# Nanobody design against an actinomycete CBS domain-containing protein

The site on this CBS domain-containing protein from Actinomycetes poses a problem of mixed chemistry. Its helices and loops carry several carboxylates and two arginines alongside nonpolar methionine, leucine and proline side chains. A binder covering this surface has to compensate the charged groups for the water they lose.

Target sequence: MVADPKTLPSHASVTAARDAFADEHVHLLLLVEGRELVGTLTRDDLAGEHPPQMSALDLATLEGRVIAPDVPLDEAGARMRDTGRRRLAVVDGEGRLLGLLCLKRHGRGFCTAEDLASRRSSQA

Starting nanobody (VHH): EVQLQESGGGLVQAGGSLRLSCAASGRTSSILGMGWFRQAPGKEREFVAEIWNKSGNTYYADSVKGRFTISRDNAKNTVYLQMNSLKPEDTAVYYCAATVRGDTVTRYWGQGTQVTVSS

In silico complex, binder last:
Amino acid sequence: MVADPKTLPSHASVTAARDAFADEHVHLLLLVEGRELVGTLTRDDLAGEHPPQMSALDLATLEGRVIAPDVPLDEAGARMRDTGRRRLAVVDGEGRLLGLLCLKRHGRGFCTAEDLASRRSSQA
Amino acid sequence: EVQLQESGGGLVQAGGSLRLSCAASGRTSSILGMGWFRQAPGKEREFVAEIWNKSGNTYYADSVKGRFTISRDNAKNTVYLQMNSLKPEDTAVYYCAATVRGDTVTRYWGQGTQVTVSS
């Protein structure tokens, strides 16, 4: 689990979110209000024509993109492989963002903070 | 699937008003936002107005700000476009659009309703 993932503020515009996705290594954007995770975005969520000043939060979702910190890692990995999702936000019972769970490309094992820093291709 | 039914178009004199309606049916719980686009003959479809469910925010094209107002009735899954101080330049087919969350975010379109503003 990456304990200090990159985030955007909850009021980020669609333009700001698209600018973040211009880096091809960015796969999941995390929208926060204080420490609370209020939304996530993929590149595909931003597809289509939208006003550039529009709030990115209006296109965001938490559904299927969050996991509790007490879920065992083997269970988490199985869920991520079954759904084809390589990134999940780790969120506690109060909605606070605790980190990012990243599944390695081959689907066996999880990325470490060092793996992401050295590669830069999997950072959310 | 989401289906959209527009109504309220017609012929009106410059300076007049019209109110468009768009009722959504089908998988309406997945709708993130609804709005209006328009297309005049020989021109590309252009954004007019949108209202978004989570924020309640509204967005307008510069050409209609202060004259058009978008609103929503959540209980009826219906959005309205109140068009005031109409100009001949507002003449177009007006399309309702719904932005919908599925596996990805996609936009669904109505059939369109004609608005004609005579000088």
């Amino acid at each position: 689990m990456v304990a200090d993932p990159k985030t955007l503020p909850s009021h980020a515009s669609v333009t700001a979110a698209r600018d973040a996705f211009a880096d091809e290594h960015v796969h999941l954007l995390l929208l926060v209000e204080g420490r609370e995770l209020v939304g996530t975005l993929t590149r595909d969520d931003l597809a289509g024509e939208h006003p550039p000043q529009m709030s990115a939060l209006d296109l965001a979702t938490l559904e299927g993109r969050v996991i509790a910190p007490d879920v065992p890692l083997d269970e988490a990995g199985a869920r991520m492989r079954d759904t084809g999702r390589r990134r999940l936000a780790v969120v506690d019972g109060e909605g606070r963002l605790l980190g990012l769970l990243c599944l390695k490309r081959h689907g066996r094992g999880f990325c470490t903070a060092e793996d992401l820093a050295s590669r830069r291709s999997s950072q959310a | 699937e989401v289906q959209l039914q527009e109504s309220g178009g017609g012929l009106v004199q410059a300076g007049g008003s019209l109110r468009l309606s768009c009722a959504a049916s089908g998988r309406t719980s997945s709708i993130l936002g609804m709005g209006w686009f328009r297309q005049a003959p020989g021109k590309e479809r252009e954004f007019v107005a949108e209202i978004w469910n989570k924020s309640g925010n509204t967005y307008y094209a510069d050409s209609v700000k202060g004259r058009f107002t978008i609103s929503r009735d959540n209980a009826k899954n219906t959005v309205y476009l109140q068009m005031n101080s109409l100009k001949p330049e507002d003449t177009a087919v007006y399309y309702c659009a719904a932005t919908v969350r599925g596996d990805t975010v996609t936009r669904y379109w109505g059939q369109g309703t004609q608005v004609t503003v005579s000088s």

All structures and binding effects here come from computation, not experiment. Numbering is sequential along each chain and follows no antibody scheme.

At the start, the binder's CDR2 covers target Met54, Asp58 and Leu59, while framework Phe47 rests against target Pro51. CDR3 reaches target Asp44, Asp45, Glu49 and His50. Each variant is made from, and compared with, the incumbent, meaning the best design so far.

## 1. S55T and N57L

With S55T and N57L in CDR2, predicted binding is much weaker. Binder Ser55 hydrogen-bonds to target Asp58 through both backbone and side chain, while Asn57 grazes target Ser55 and Asp58. The variant cannot be placed reliably. Added nonpolar bulk may disturb this polar patch, but neither mutation is tested alone.

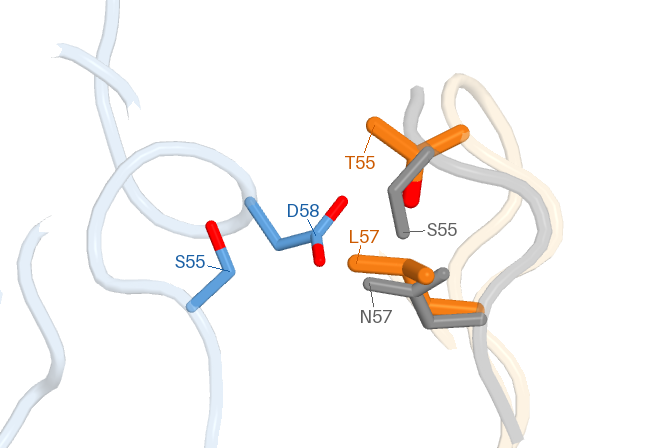
S55T and N57L are overlaid on the earlier pose near target Ser55 and Asp58, with old side chains gray, new ones orange and target residues blue. Here and below, any dashes link polar atoms that lie close in one sampled model; the text counts only contacts that most of the models share.

## 2. R107W

The CDR3 mutation R107W is predicted to be strongly deleterious. Arginine hydrogen-bonds to target His50 and the backbone of Glu49, and with tryptophan no credible binding mode emerges. A rigid indole probably cannot reproduce the reach and donor geometry of arginine.

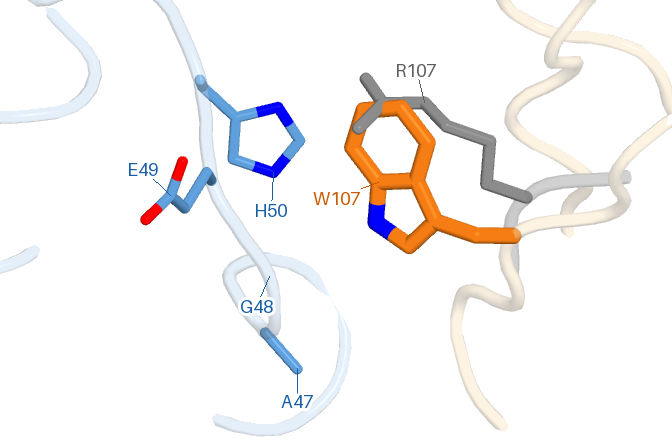
R107W is shown beside target Ala47, Gly48, Glu49 and His50.

## 3. N57D

N57D in CDR2 scores far below the incumbent, which is still the starting design. Asparagine makes only glancing contact with target Ser55 and Asp58, yet the aspartate variant has no dependable pose. Because size hardly changes, the likely causes are repulsion from Asp58 and loss of the amide donor.

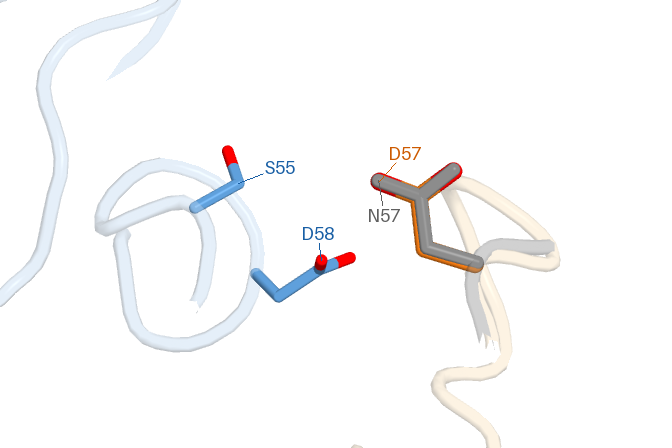
N57D is overlaid on the earlier pose near target Ser55 and Asp58.

## 4. N53F and T104S

Predicted binding is stronger with N53F in CDR2 and T104S in CDR3, and both are carried forward. Binder position 53 has no persistent target contact before or after, and Ser104 lies against target Asp44 as threonine did. The pose shifts, but these contacts do not explain the gain or show which mutation produces it.

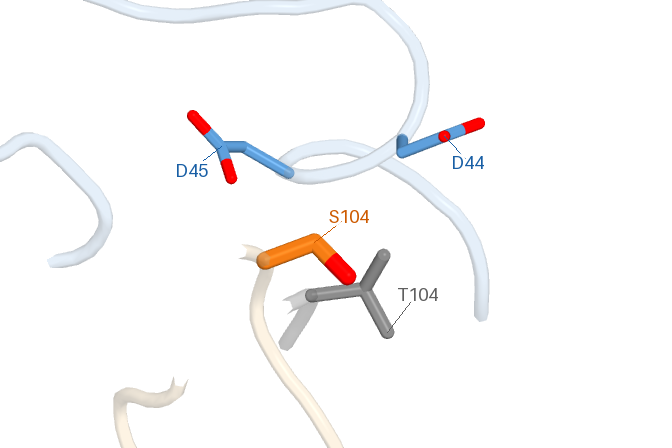
T104S is shown with target Asp44 and Asp45.

## 5. D103L

The CDR3 variant D103L is far inferior by the score. Binder Asp103 makes a backbone hydrogen bond to target Arg65, whereas leucine only brushes Arg65 and Arg85. This basic corner of the target plausibly suits a carboxylate better than a hydrocarbon.

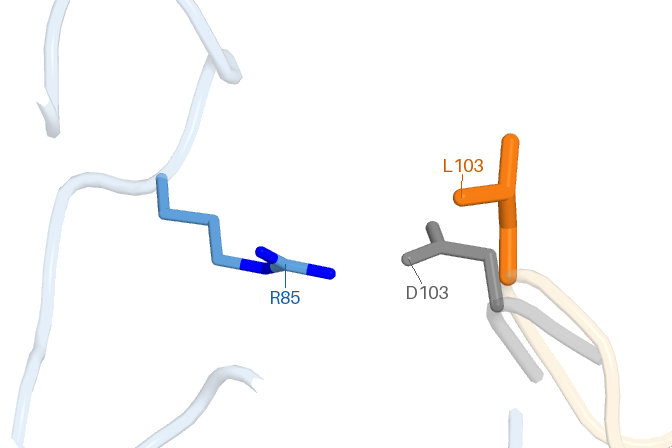
D103L is shown near target Arg85.

## 6. L32I

L32I in CDR1 scores above the incumbent and replaces it. Leucine lightly touches target Asp58, and isoleucine extends that light contact to target Leu59. Moving the branch point may improve the fit to this nonpolar neighbor, though the contact change is small.

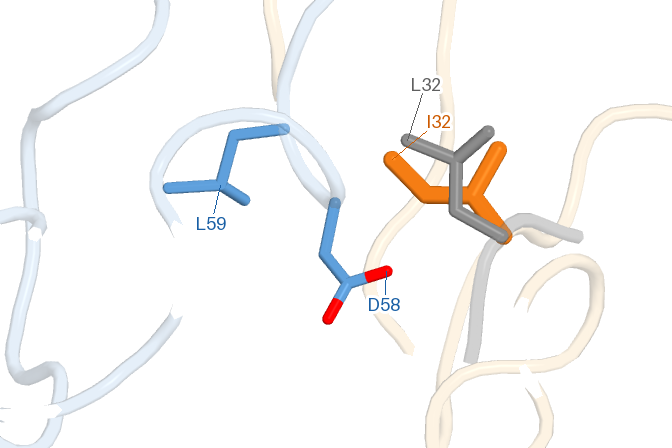
L32I is shown with target Asp58 and Leu59.

## 7. Y59Q

Y59Q in CDR2 makes predicted binding much weaker. The binder's tyrosine lies against target Pro51 and Met54 and hydrogen-bonds to Asp58 and the backbone of target Ser55. With glutamine, the binder's placement becomes uncertain. An amide can still form hydrogen bonds, but it apparently cannot replace a ring that both covers nonpolar surface and positions a hydroxyl.

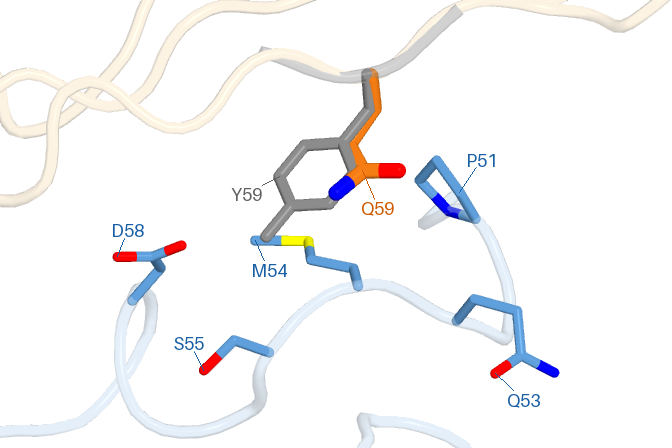
Y59Q is shown among target Pro51, Gln53, Met54, Ser55 and Asp58.

## 8. S104R

S104R in CDR3 scores far below the incumbent. Serine by now only skims target Asp44 and Asp45, while arginine contacts target Glu63 and forms a salt bridge with it in a different pose. The long side chain may not fit the earlier arrangement, and the new ion pair does not appear to repay the move.

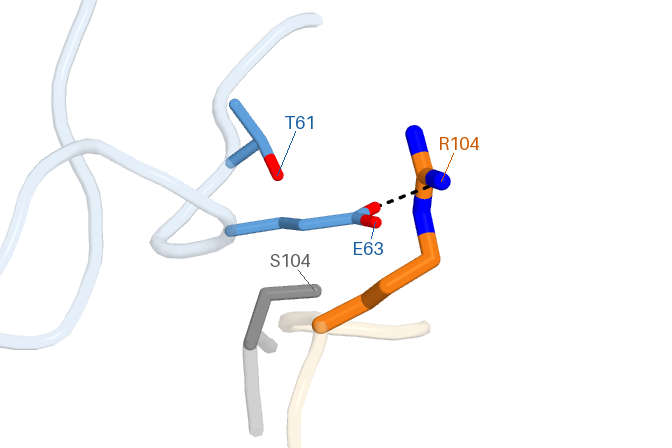
S104R is shown near target Thr61 and Glu63, with the old binder overlaid on the new pose.

## 9. W52Y

W52Y in CDR2 is predicted to be beneficial and joins the incumbent. Tyrosine gives up tryptophan's contact with target His50 but keeps those with Met54, Asp58 and Leu59. Elsewhere, binder Val105 gains a backbone hydrogen bond to target Asp45 and contact with Leu59. The smaller ring may let CDR3 settle closer.

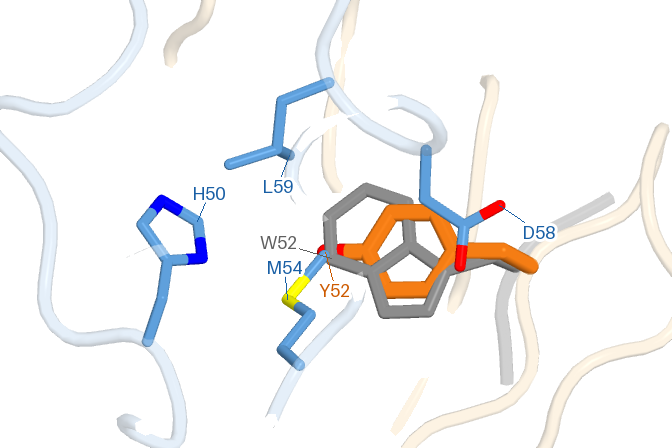
W52Y is shown with target His50, Met54, Asp58 and Leu59.

## 10. N57Y and R101N

Combining N57Y in CDR2 with R101N in CDR3 gives much weaker predicted binding. In the incumbent, binder Asn57 hydrogen-bonds to target Asp58, which tyrosine merely grazes. Binder Arg101 forms a salt bridge with target Asp45, hydrogen-bonds to the Leu59 backbone and leans on Thr61, despite the like charge of nearby target Arg65. Asn101 hydrogen-bonds to Asp45, Leu59 and Thr61 but cannot form the ion pair.

The pose also shifts. Binder Ser30, Lys54 and Ser55 gain interactions with target Glu63, Leu57 and Asp58, respectively. Binder Phe37 and Phe47 lose contact with target Glu49 and Pro51, and Tyr59 loses its bond to the target Ser55 backbone. Either mutation could drive this unfavorable exchange.

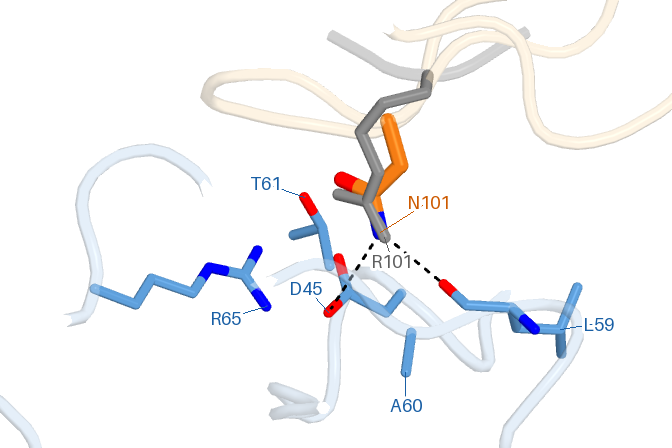
R101N is shown with target Asp45, Leu59, Thr61 and Arg65.

## 11. Y59N and R101Y

The variant carrying Y59N in CDR2 and R101Y in CDR3 is far inferior by the score. It removes both the ring covering target Met54 and Asp58 and the charge paired with target Asp45, and no reliable complex is predicted. Both losses could matter, and their effects cannot be separated.

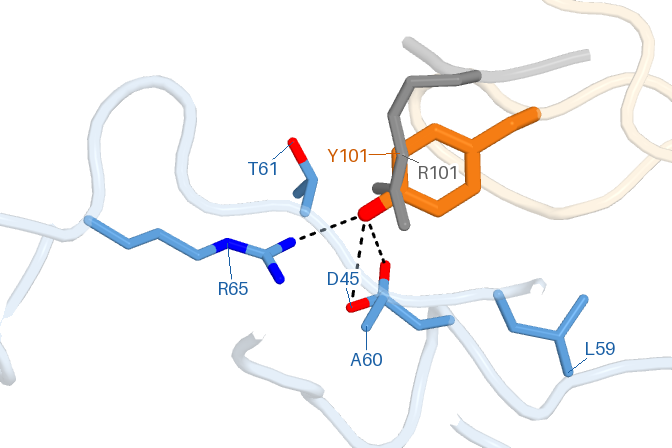
R101Y is shown near target Asp45, Leu59, Thr61 and Arg65.

## 12. Y59M

Y59M in CDR2 is predicted to be strongly deleterious. Methionine rests on target Pro51 and Gln53 instead of Met54 and Asp58, and tyrosine's hydrogen bonds disappear. Binder Tyr52 and Val105 also lose contact with target Leu59. Hydrophobic bulk alone seems insufficient here, and tyrosine may help seat the surrounding interface.

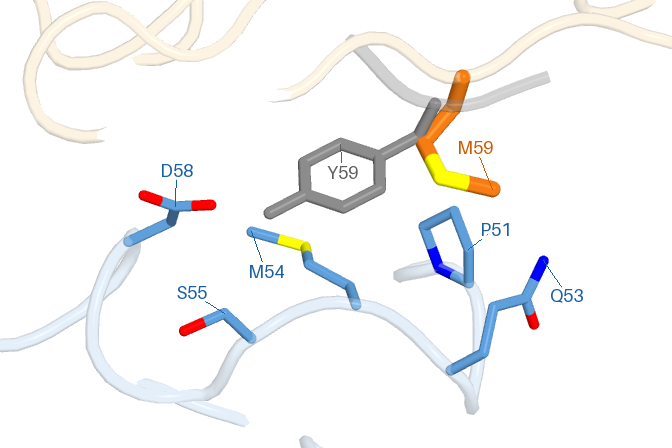
Y59M is shown among target Pro51, Gln53, Met54, Ser55 and Asp58.

## 13. Y52W and R107W

The CDR2 reversion Y52W, together with R107W in CDR3, scores far below the incumbent. Binder Tyr52 covers target Met54, Asp58 and Leu59, and Arg107 bonds to target Glu49 and His50, but the variant has no trustworthy pose. This agrees with the earlier single mutations, in which tryptophan was inferior at each position.

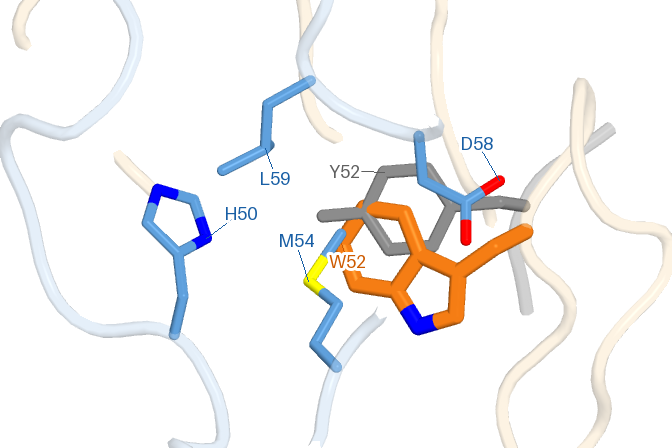
Y52W is shown with target His50, Met54, Asp58 and Leu59.

## 14. Y52D and R101W

Predicted binding is much weaker with Y52D in CDR2 and R101W in CDR3. The model finds no convincing placement. Aspartate would replace an aromatic contact with negative charge near target Asp58, and tryptophan would forfeit the salt bridge to target Asp45. Either could account for the decline.

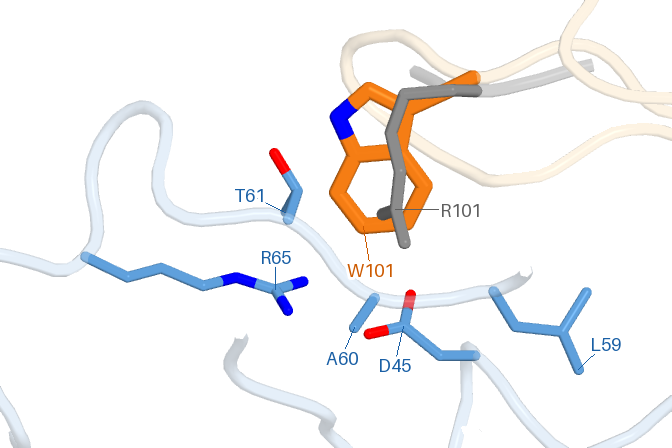
R101W is overlaid on the earlier pose near target Asp45, Leu59, Thr61 and Arg65.

## 15. Y52F

Y52F in CDR2 is predicted to be about neutral, so the incumbent keeps tyrosine. Both rings contact target Met54, Asp58 and Leu59. This suggests that the hydroxyl contributes little and that the advantage over tryptophan comes from ring size or shape.

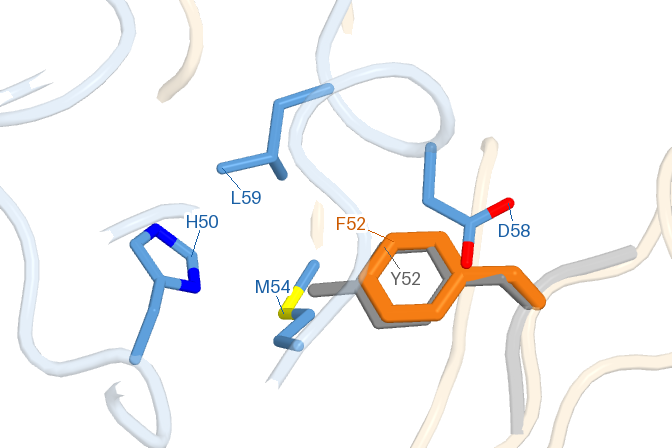
Y52F is shown with target His50, Met54, Asp58 and Leu59.

## 16. N57K

N57K in CDR2 is inferior by the score. Asparagine's hydrogen bond to target Asp58 gives way to marginal contact with target Ser55 and Asp58, and no salt bridge forms. A short, well-placed amide seems to serve better than an opposite charge on a long, flexible chain.

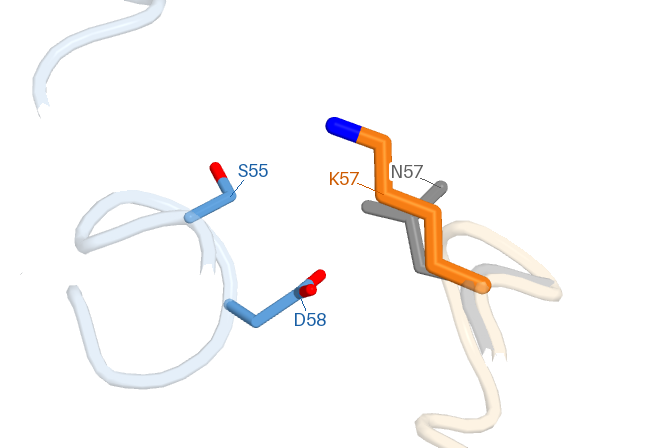
N57K is shown near target Ser55 and Asp58.

## The resulting design and what the target wants

The best design carries L32I, W52Y, N53F and T104S. It scores far above the start, and its interface is predicted with confidence.

Final sequence: EVQLQESGGGLVQAGGSLRLSCAASGRTSSIIGMGWFRQAPGKEREFVAEIYFKSGNTYYADSVKGRFTISRDNAKNTVYLQMNSLKPEDTAVYYCAATVRGDSVTRYWGQGTQVTVSS

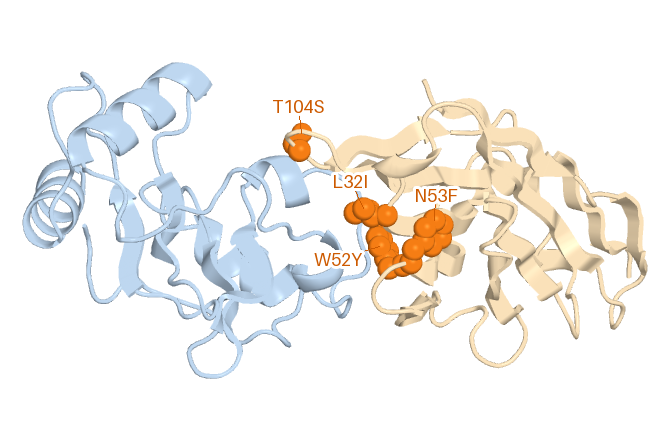
The final complex shows the target in pale blue and the binder in pale orange, with side chains that differ from the start as orange spheres.

Around target Met54, Asp58 and Leu59, the predictions favor aromatic rings bordered by small hydrogen-bond donors. On the binder, that means tyrosine or phenylalanine at 52, tyrosine at 59, and Ser55 and Asn57 facing the carboxylate. Binder Ile32 adds contact with Leu59, while framework Phe37 and Phe47 cover target Glu49 and Pro51.

In CDR3, they favor matched charges, with binder Arg101 opposite target Asp45 and binder Asp103 forming a salt bridge with target Arg85. Binder Arg107 supplies hydrogen bonds to target Glu49 and His50, while the compact Ser104 and Val105 fit against target Asp44 and Asp45. Phe53 and Ser104 are supported only as a pair.

The predictions argue against tryptophan at binder positions 52 or 107, aspartate or lysine at 57, glutamine or methionine at 59, leucine at 103 and arginine at 104. Every replacement of Arg101 also scores poorly, though always alongside another mutation. At contacting positions, the favored mutations are modest changes of shape that preserve the existing polar interactions.